The starting design is an antibody Fv directed at CsgH, a chaperone of curli-like amyloid fiber formation from Hyphomicrobiales. All structures here are computed, and every change in binding is a prediction rather than a measurement.

Target: MTCRIQAEPVAGYLRLQALARSDEDLQGRYLLSLNKHSATGTSRNVQSGSFALRPGQDEILSTVTLDGSAEGHYAADLTLEWYQGSTSCHSP

Starting design: VH: QVQLVQSGAEVKKPGASVKVSCKASGYTFTNRGMNWVRQAPGQGLEWMGNIYPKRGITNYNEKFKNRVTMTRDTSTSTVYMELSSLRSEDTAVYYCARQFLGSLGYWGQGTLVTVSS VL: DIVMTQSPDSLAVSLGERATINCKSSQSLTDSNDGKSELTWYQQKPGQPPKLLIYWADIRASGVPDRFSGSGSGTDFTLTISSLQAEDVAVYYCQNYQEFPLTFGGGTKVEIK

Here is the predicted structure of the unmutated complex.
């Protein structure tokens, strides 16, 4: 089980995608916690859900679009939980 | 086997605060979210919030957001729930409950908190 | 917030007979990623914490007898006890696990007739 958060500038926005991949069939839950800090204040976005992974496939668990000014001004944390364990990753 | 052992019953006056502990064993403490659920006498169940111990990420029910604080101590595998500005309607049994997939799979024994003048 | 509505509030069933408990949610509990129904069932006996019975609408938790089954999707869910036993006298709760806040139904008390 591996996870990552992919950040991509898209046409004046910053797109964040929570991704997971497994060598085996797994079912579980994720939590994506996003904090953005800017000159106008801070915001927090939390998303959660379940997932089902098949071997050899990257799965998009969640997609969040931020204003382009968020680049360099955010912290994202992804936690995955399945029957046998958990993992976490972050961005940047 | 997973065990969640909570601190003992408490009696409080209105306006005080209470801090309930939940000591976890039988699993890797940082791997699972811990939830707090309360039940007033003769009533149903009410989710108060949770904490993910690895990074201390919390999610609170808006009803309690200004009065509840959840923390953890990874060195003792213990989570805490503190509820401030207590009122008589806060009299309840408070449970810690560990997440297991799409469920609260494991529950502590409960802690009775009584708020009376 | 997702409102969970259980029916009936109580029911009395003869030993060995079928008990049926319904739960409705104010919004769909279908997860957009994998299509799972994020609906959970618990059993609670007096003086005890709740006990997990069913998660993802129809998956029995470890150690739960085969007479318990869950069904439904979207907004309508059912817990069935196919042959009621004396030890099944309890209050049963459904729960939204789709989004925060996690919310519970009001409970259904099951008694022996």

Residues are numbered sequentially along each chain. H: and L: mark the binder's heavy and light chains, and unprefixed residues belong to the target.

The Fv sits mostly across target strands. The heavy chain forms salt bridges from H:R32 to E81 and from H:R55 to D77, while CDR-H3 lies against E81, W82 and Y83. The light chain covers Q27 to R29 and G49 to F51, with L:E38 pairing with R29. This is the first working design.

## Round 1: L:N33P

In CDR-L1, L:N33 hydrogen bonds to Y30 and the backbone of L61, and rests against L61. The proline variant is predicted to bind far less strongly than the working design and is set aside.

No reliable bound structure emerges. Proline lacks a backbone NH and restricts backbone angles, so it may distort the loop.

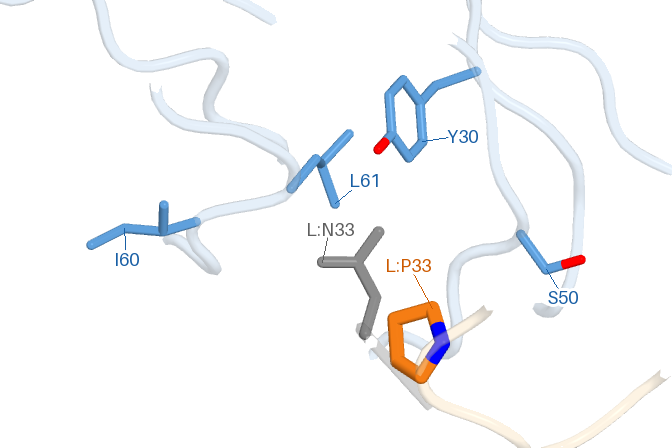
L:N33P near Y30, S50 and L61, with the old side chain gray, the new one orange and target residues blue. Dashes in these pictures mark polar contacts in a single prediction; the text follows the consensus of the predictions, so the two can differ.

## Round 2: H:F100L/L:Y97T

H:F100 in CDR-H3 lies against Y83, and L:Y97 in CDR-L3 contacts R29 with both its ring and its backbone. The modelled interaction gains strength, and both replacements enter the working design.

Leucine still meets Y83, and threonine keeps only the backbone hydrogen bond. H:L101 now also reaches G28 and Y83, and H:Y52 reaches T79, though L:N33 lets go of Y30. Smaller side chains may let the neighbors settle closer, but neither replacement can be credited alone.

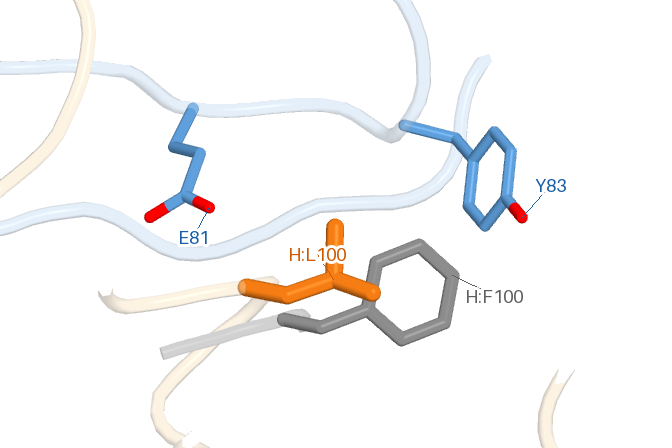
H:F100L beside E81 and Y83.

## Round 3: L:D34T

L:D34 sits against S50 and F51, hydrogen bonding to S50 and the F51 backbone. Predicted affinity improves, and L:D34T is carried forward.

Threonine keeps the packing without those hydrogen bonds in this model. A small neutral residue is probably easier to bury here than a carboxylate with no positive partner.

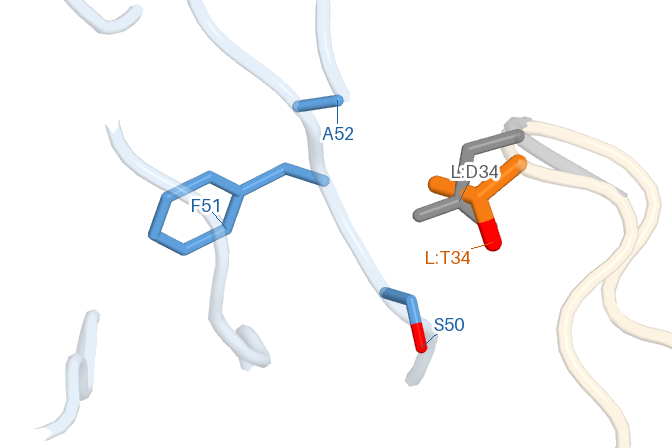
L:D34T beside S50, F51 and A52.

## Round 4: H:I57K/L:E38S

H:I57 in CDR-H2 rests on S33 and D77, while L:E38 pairs with R29 and hydrogen bonds to S50. This variant is expected to be a much weaker binder and is dropped.

Lysine forms a salt bridge with D77 but comes close to the positive R44. Serine offers R29 only a neutral hydrogen bond. New R29 contacts from L:W56 and L:Q98 accompany losses at G28 and S50. Repulsion and the missing R29 salt bridge could both contribute.

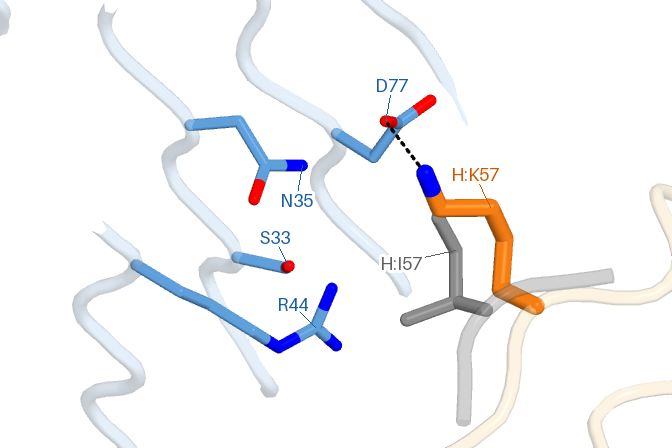
H:I57K among S33, R44 and D77.

## Round 5: H:N31D/H:K54E/H:Q99D

The backbone of H:N31 bonds to S86, H:K54 bonds to S88, and H:Q99 grazes E81. In the prediction, the variant looks like a far worse binder, so the working design stands.

The serine hydrogen bonds survive, and H:D31 adds to them, but H:D99 puts negative charge beside E81. Extra acid probably suits this patch around D77 and E81 poorly.

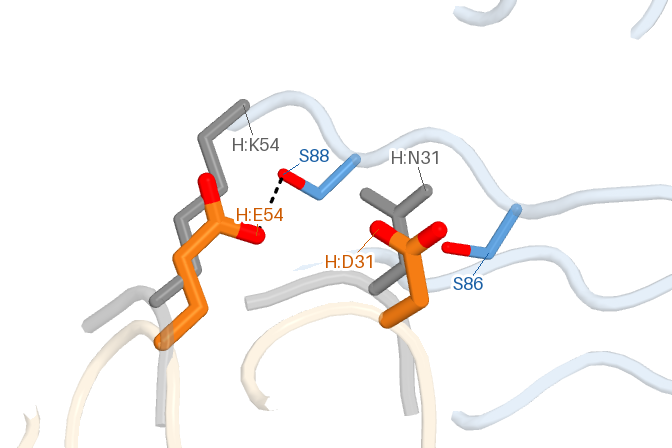
H:N31D and H:K54E with S86 and S88.

## Round 6: H:T58Q/L:N33L

H:T58 bonds to R44 through its backbone, and L:N33 now bonds to the backbones of S50 and L61. The variant is predicted to bind about as strongly as the working design and is not adopted.

Glutamine preserves the backbone bond, while leucine trades hydrogen bonds for packing against L61. The asparagine thus seems dispensable, which suggests that the trouble in round 1 comes from proline itself.

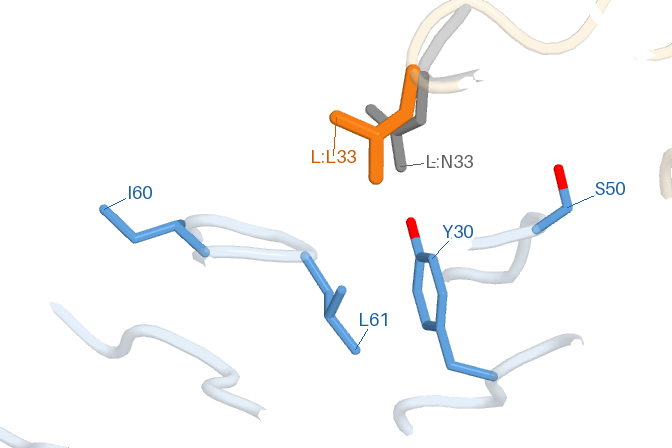
L:N33L near Y30, S50 and L61.

## Round 7: H:N59M/L:D31E

H:N59 hydrogen bonds to R44, and L:D31 touches S50 and bonds to its backbone. The computed interaction loses strength, and neither replacement is kept.

Methionine gives up R44 for contact with V46. Glutamate lies along G49 and S50, still hydrogen bonding to S50. Losing the polar partner of R44 may be costly, or the longer acid may strain CDR-L1.

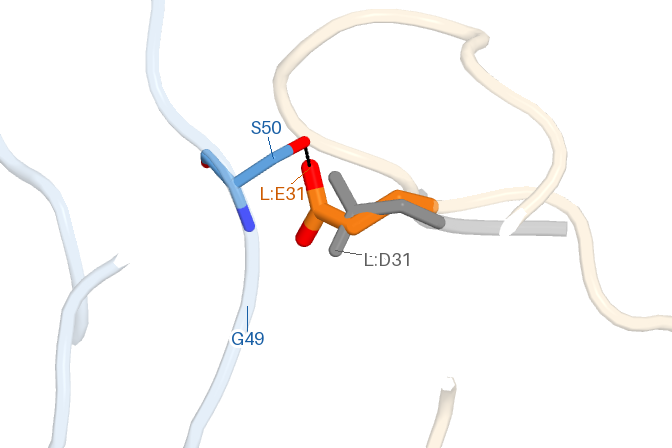
L:D31E beside G49 and S50.

## Round 8: H:R32M/L:E38D/L:W56D

H:R32 pairs with E81 and bonds to the backbones of W82 and Y83. L:E38 engages R29 and S50, and L:W56 covers Q27 and G28. Predicted affinity worsens sharply, and the variant is discarded.

The complex cannot be modelled with confidence. Methionine cannot supply arginine's polar bonds, the shorter acid may fall short of R29, and aspartate lacks tryptophan's broad face. Any of these could matter.

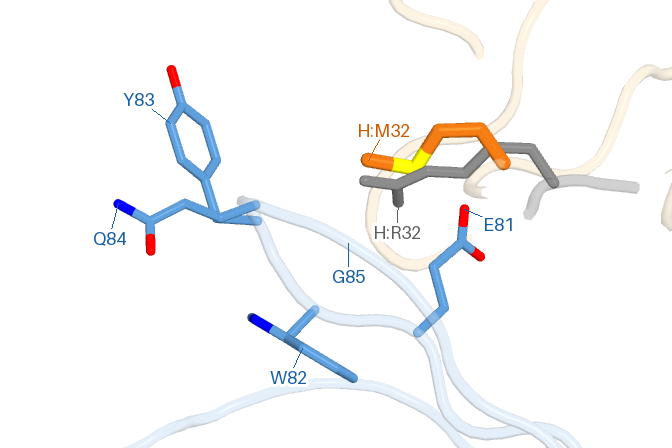
H:R32M near E81, W82 and Y83.

## Round 9: H:L100R/L:D31N

H:L100 leans on Y83, and L:D31 contacts S50 and its backbone. The variant is computed to be a far weaker binder, leaving the working design unchanged.

Again there is no dependable bound structure. Arginine may fit badly where phenylalanine and leucine are both accommodated, although the loss of charge at L:D31 could also count.

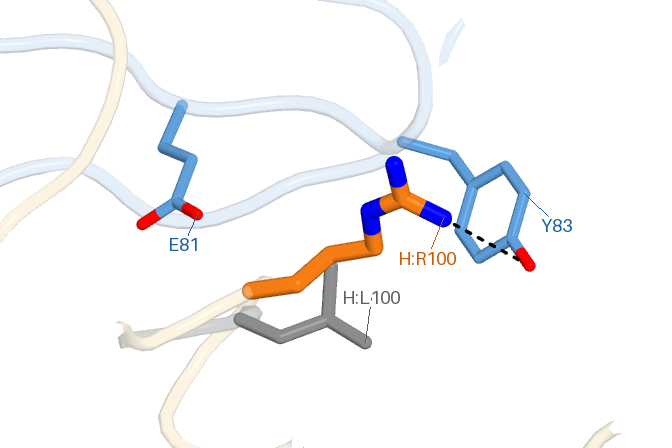
H:L100R beside E81 and Y83.

## Round 10: H:R32Y/H:Y52N/L:T34S

H:R32 holds E81 and the backbones of W82 and Y83, H:Y52 covers L31 and T79, and L:T34 sits on S50 and F51. The modelled variant looks like a much worse binder and is not retained.

Tyrosine touches E81 without arginine's salt bridge or backbone bonds. Asparagine bonds to T79 but leaves L31, and serine keeps its packing while bonding to S50. H:Q99 gains a bond to E81, but H:L100 loses Y83 and L:N33 loses S50. As in round 8, removing H:R32 is a likely, though unisolated, cause.

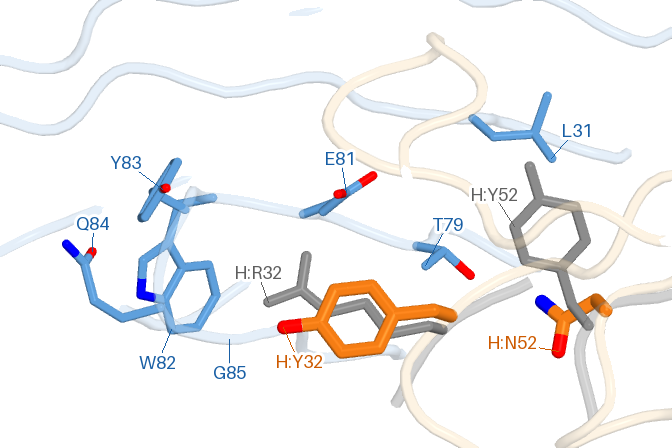
H:R32Y and H:Y52N near L31, T79, E81, W82 and Y83.

## Round 11: H:G105D/L:K36I/L:E99D

L:K36 lies against Q27 and hydrogen bonds to it, while H:G105 and L:E99 have no persistent target contact. The variant is predicted to bind more strongly and becomes the working design.

Isoleucine packs against Q27 and S50, L:D99 only brushes S48, and H:D105 makes no lasting contact. L:Y55 in the framework now meets Y83, L:E38 nestles against R29, and the L:Q98 backbone bonds to R29, while L:D31 and L:N33 lose contacts with S50. Exchanging a flexible, charged lysine for a compact nonpolar residue plausibly helps, but the replacements share the result.

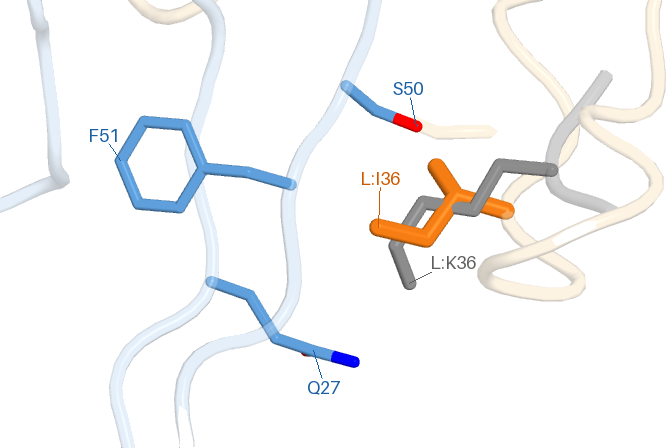
L:K36I beside Q27, S50 and F51.

## Round 12: L:D99E

This replacement restores the original glutamate where L:D99 skims S48. The modelled interaction keeps roughly the same strength, and the working design retains aspartate.

Glutamate makes no steady contact. Either acid seems acceptable, so the gain in round 11 probably comes from L:K36I, H:G105D or both.

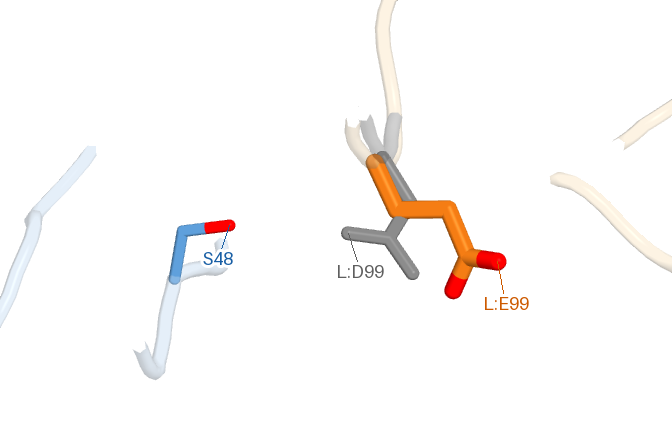
L:D99E near S48.

## Round 13: L:T97V

L:T97 now has only slight contact with R29. Predicted affinity is essentially maintained, and threonine stays.

The valine backbone bonds to R29 as the L:Q98 backbone lets go. The threonine hydroxyl appears unimportant, since a nonpolar residue of similar shape does as well.

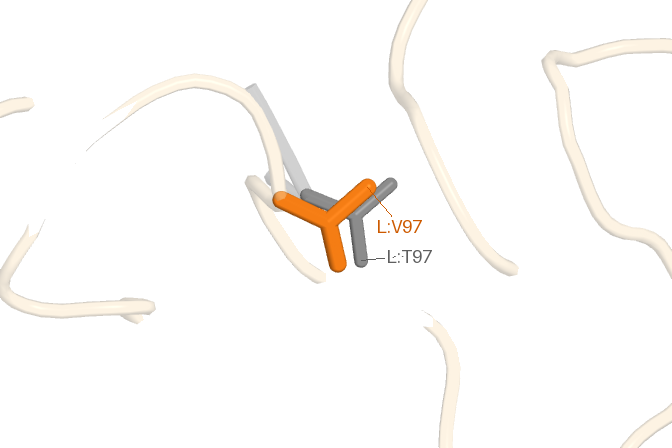
L:T97V, with no target residue close enough to be drawn.

## Round 14: H:I57L/H:L101Q/L:Y55W

H:I57 rests on D77 and L:Y55 on Y83. H:L101 fits among G28, E81, W82 and Y83, with its backbone bonded to E81. The variant is expected to be a much weaker binder and is set aside.

H:L57 and L:W55 keep the same partners. Glutamine retains the E81 and W82 contacts but trades packing on G28 and Y83 for bonds to the Q27 and Y83 backbones, and H:K54 loses S88. A polar amide in leucine's niche is a plausible cause, though it is not tested alone.

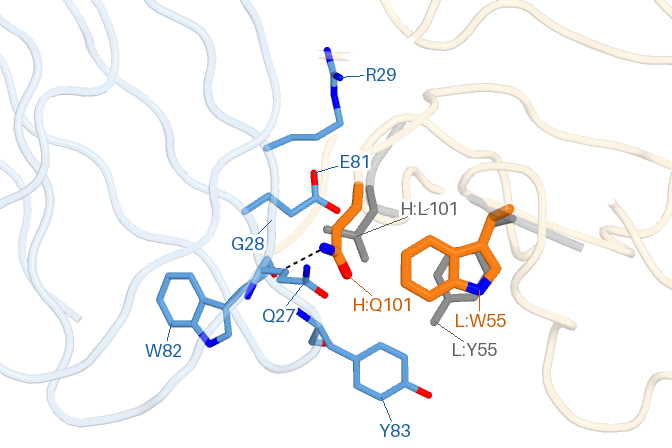
H:L101Q and L:Y55W near Q27, G28, E81, W82 and Y83.

## Round 15: L:T34L/L:Q98Y

L:T34 now hydrogen bonds to S50 and packs along S50, F51 and A52, while the L:Q98 backbone bonds to R29. By prediction, the variant looks like a worse binder, and it is not carried forward.

Leucine keeps the packing but cannot form threonine's hydrogen bond. Tyrosine only grazes R29 and S48, and L:I36 loses Q27. The added bulk may nudge the light-chain loops out of place.

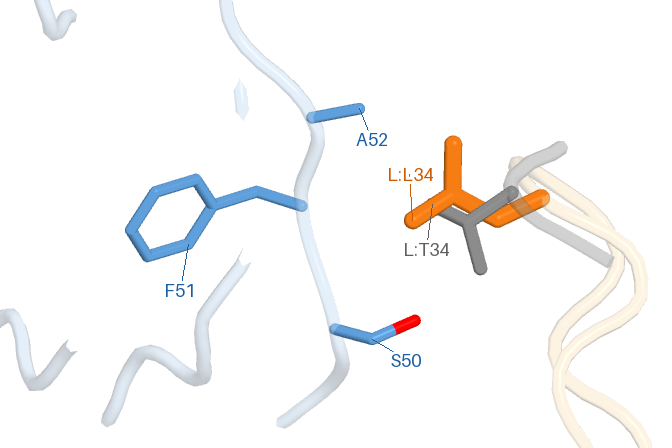
L:T34L beside S50, F51 and A52.

## The final design

The best design overall comes from round 11 and carries H:F100L/H:G105D/L:D34T/L:K36I/L:Y97T/L:E99D. It is predicted to bind far more strongly than the start, and its interface is modelled with confidence.

Final design: VH: QVQLVQSGAEVKKPGASVKVSCKASGYTFTNRGMNWVRQAPGQGLEWMGNIYPKRGITNYNEKFKNRVTMTRDTSTSTVYMELSSLRSEDTAVYYCARQLLGSLDYWGQGTLVTVSS VL: DIVMTQSPDSLAVSLGERATINCKSSQSLTDSNTGISELTWYQQKPGQPPKLLIYWADIRASGVPDRFSGSGSGTDFTLTISSLQAEDVAVYYCQNTQDFPLTFGGGTKVEIK

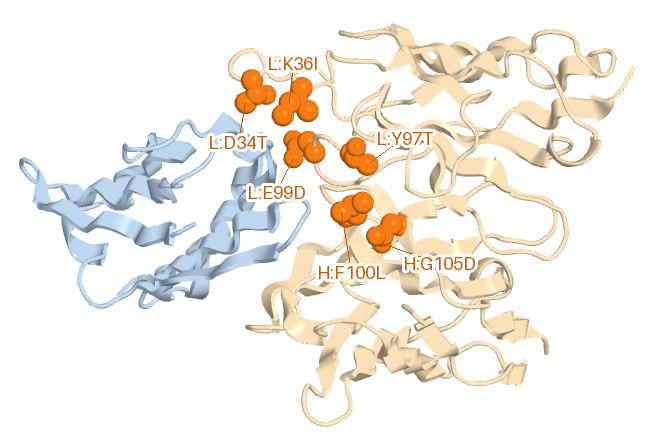
The whole final complex, with the target pale blue, the binder pale orange and side chains that differ from the start as orange spheres.

## What the predictions favor

The predictions favor matching the target's charges, with H:R32 at E81, H:R55 at D77 and L:E38 at R29. They favor nonpolar or aromatic packing around these pairs: H:L100 and H:L101 near Y83, H:Y52 and L:F100 over L31, and L:W56 over Q27 and G28. Most of this evidence comes from combined replacements, and H:R55 and L:F100 are supported only by their modelled contacts.

Along Q27 and S50 to A52, compact neutral side chains are preferred, most clearly L:T34 and probably L:I36. Light-chain position 97 accepts threonine or valine, and position 99 accepts either acid.

The models argue against proline at L:N33. Less directly, they disfavor positive charge beside R44, added acid near E81, arginine or glutamine in place of the CDR-H3 leucines, and any loss of the salt bridges to E81 and R29.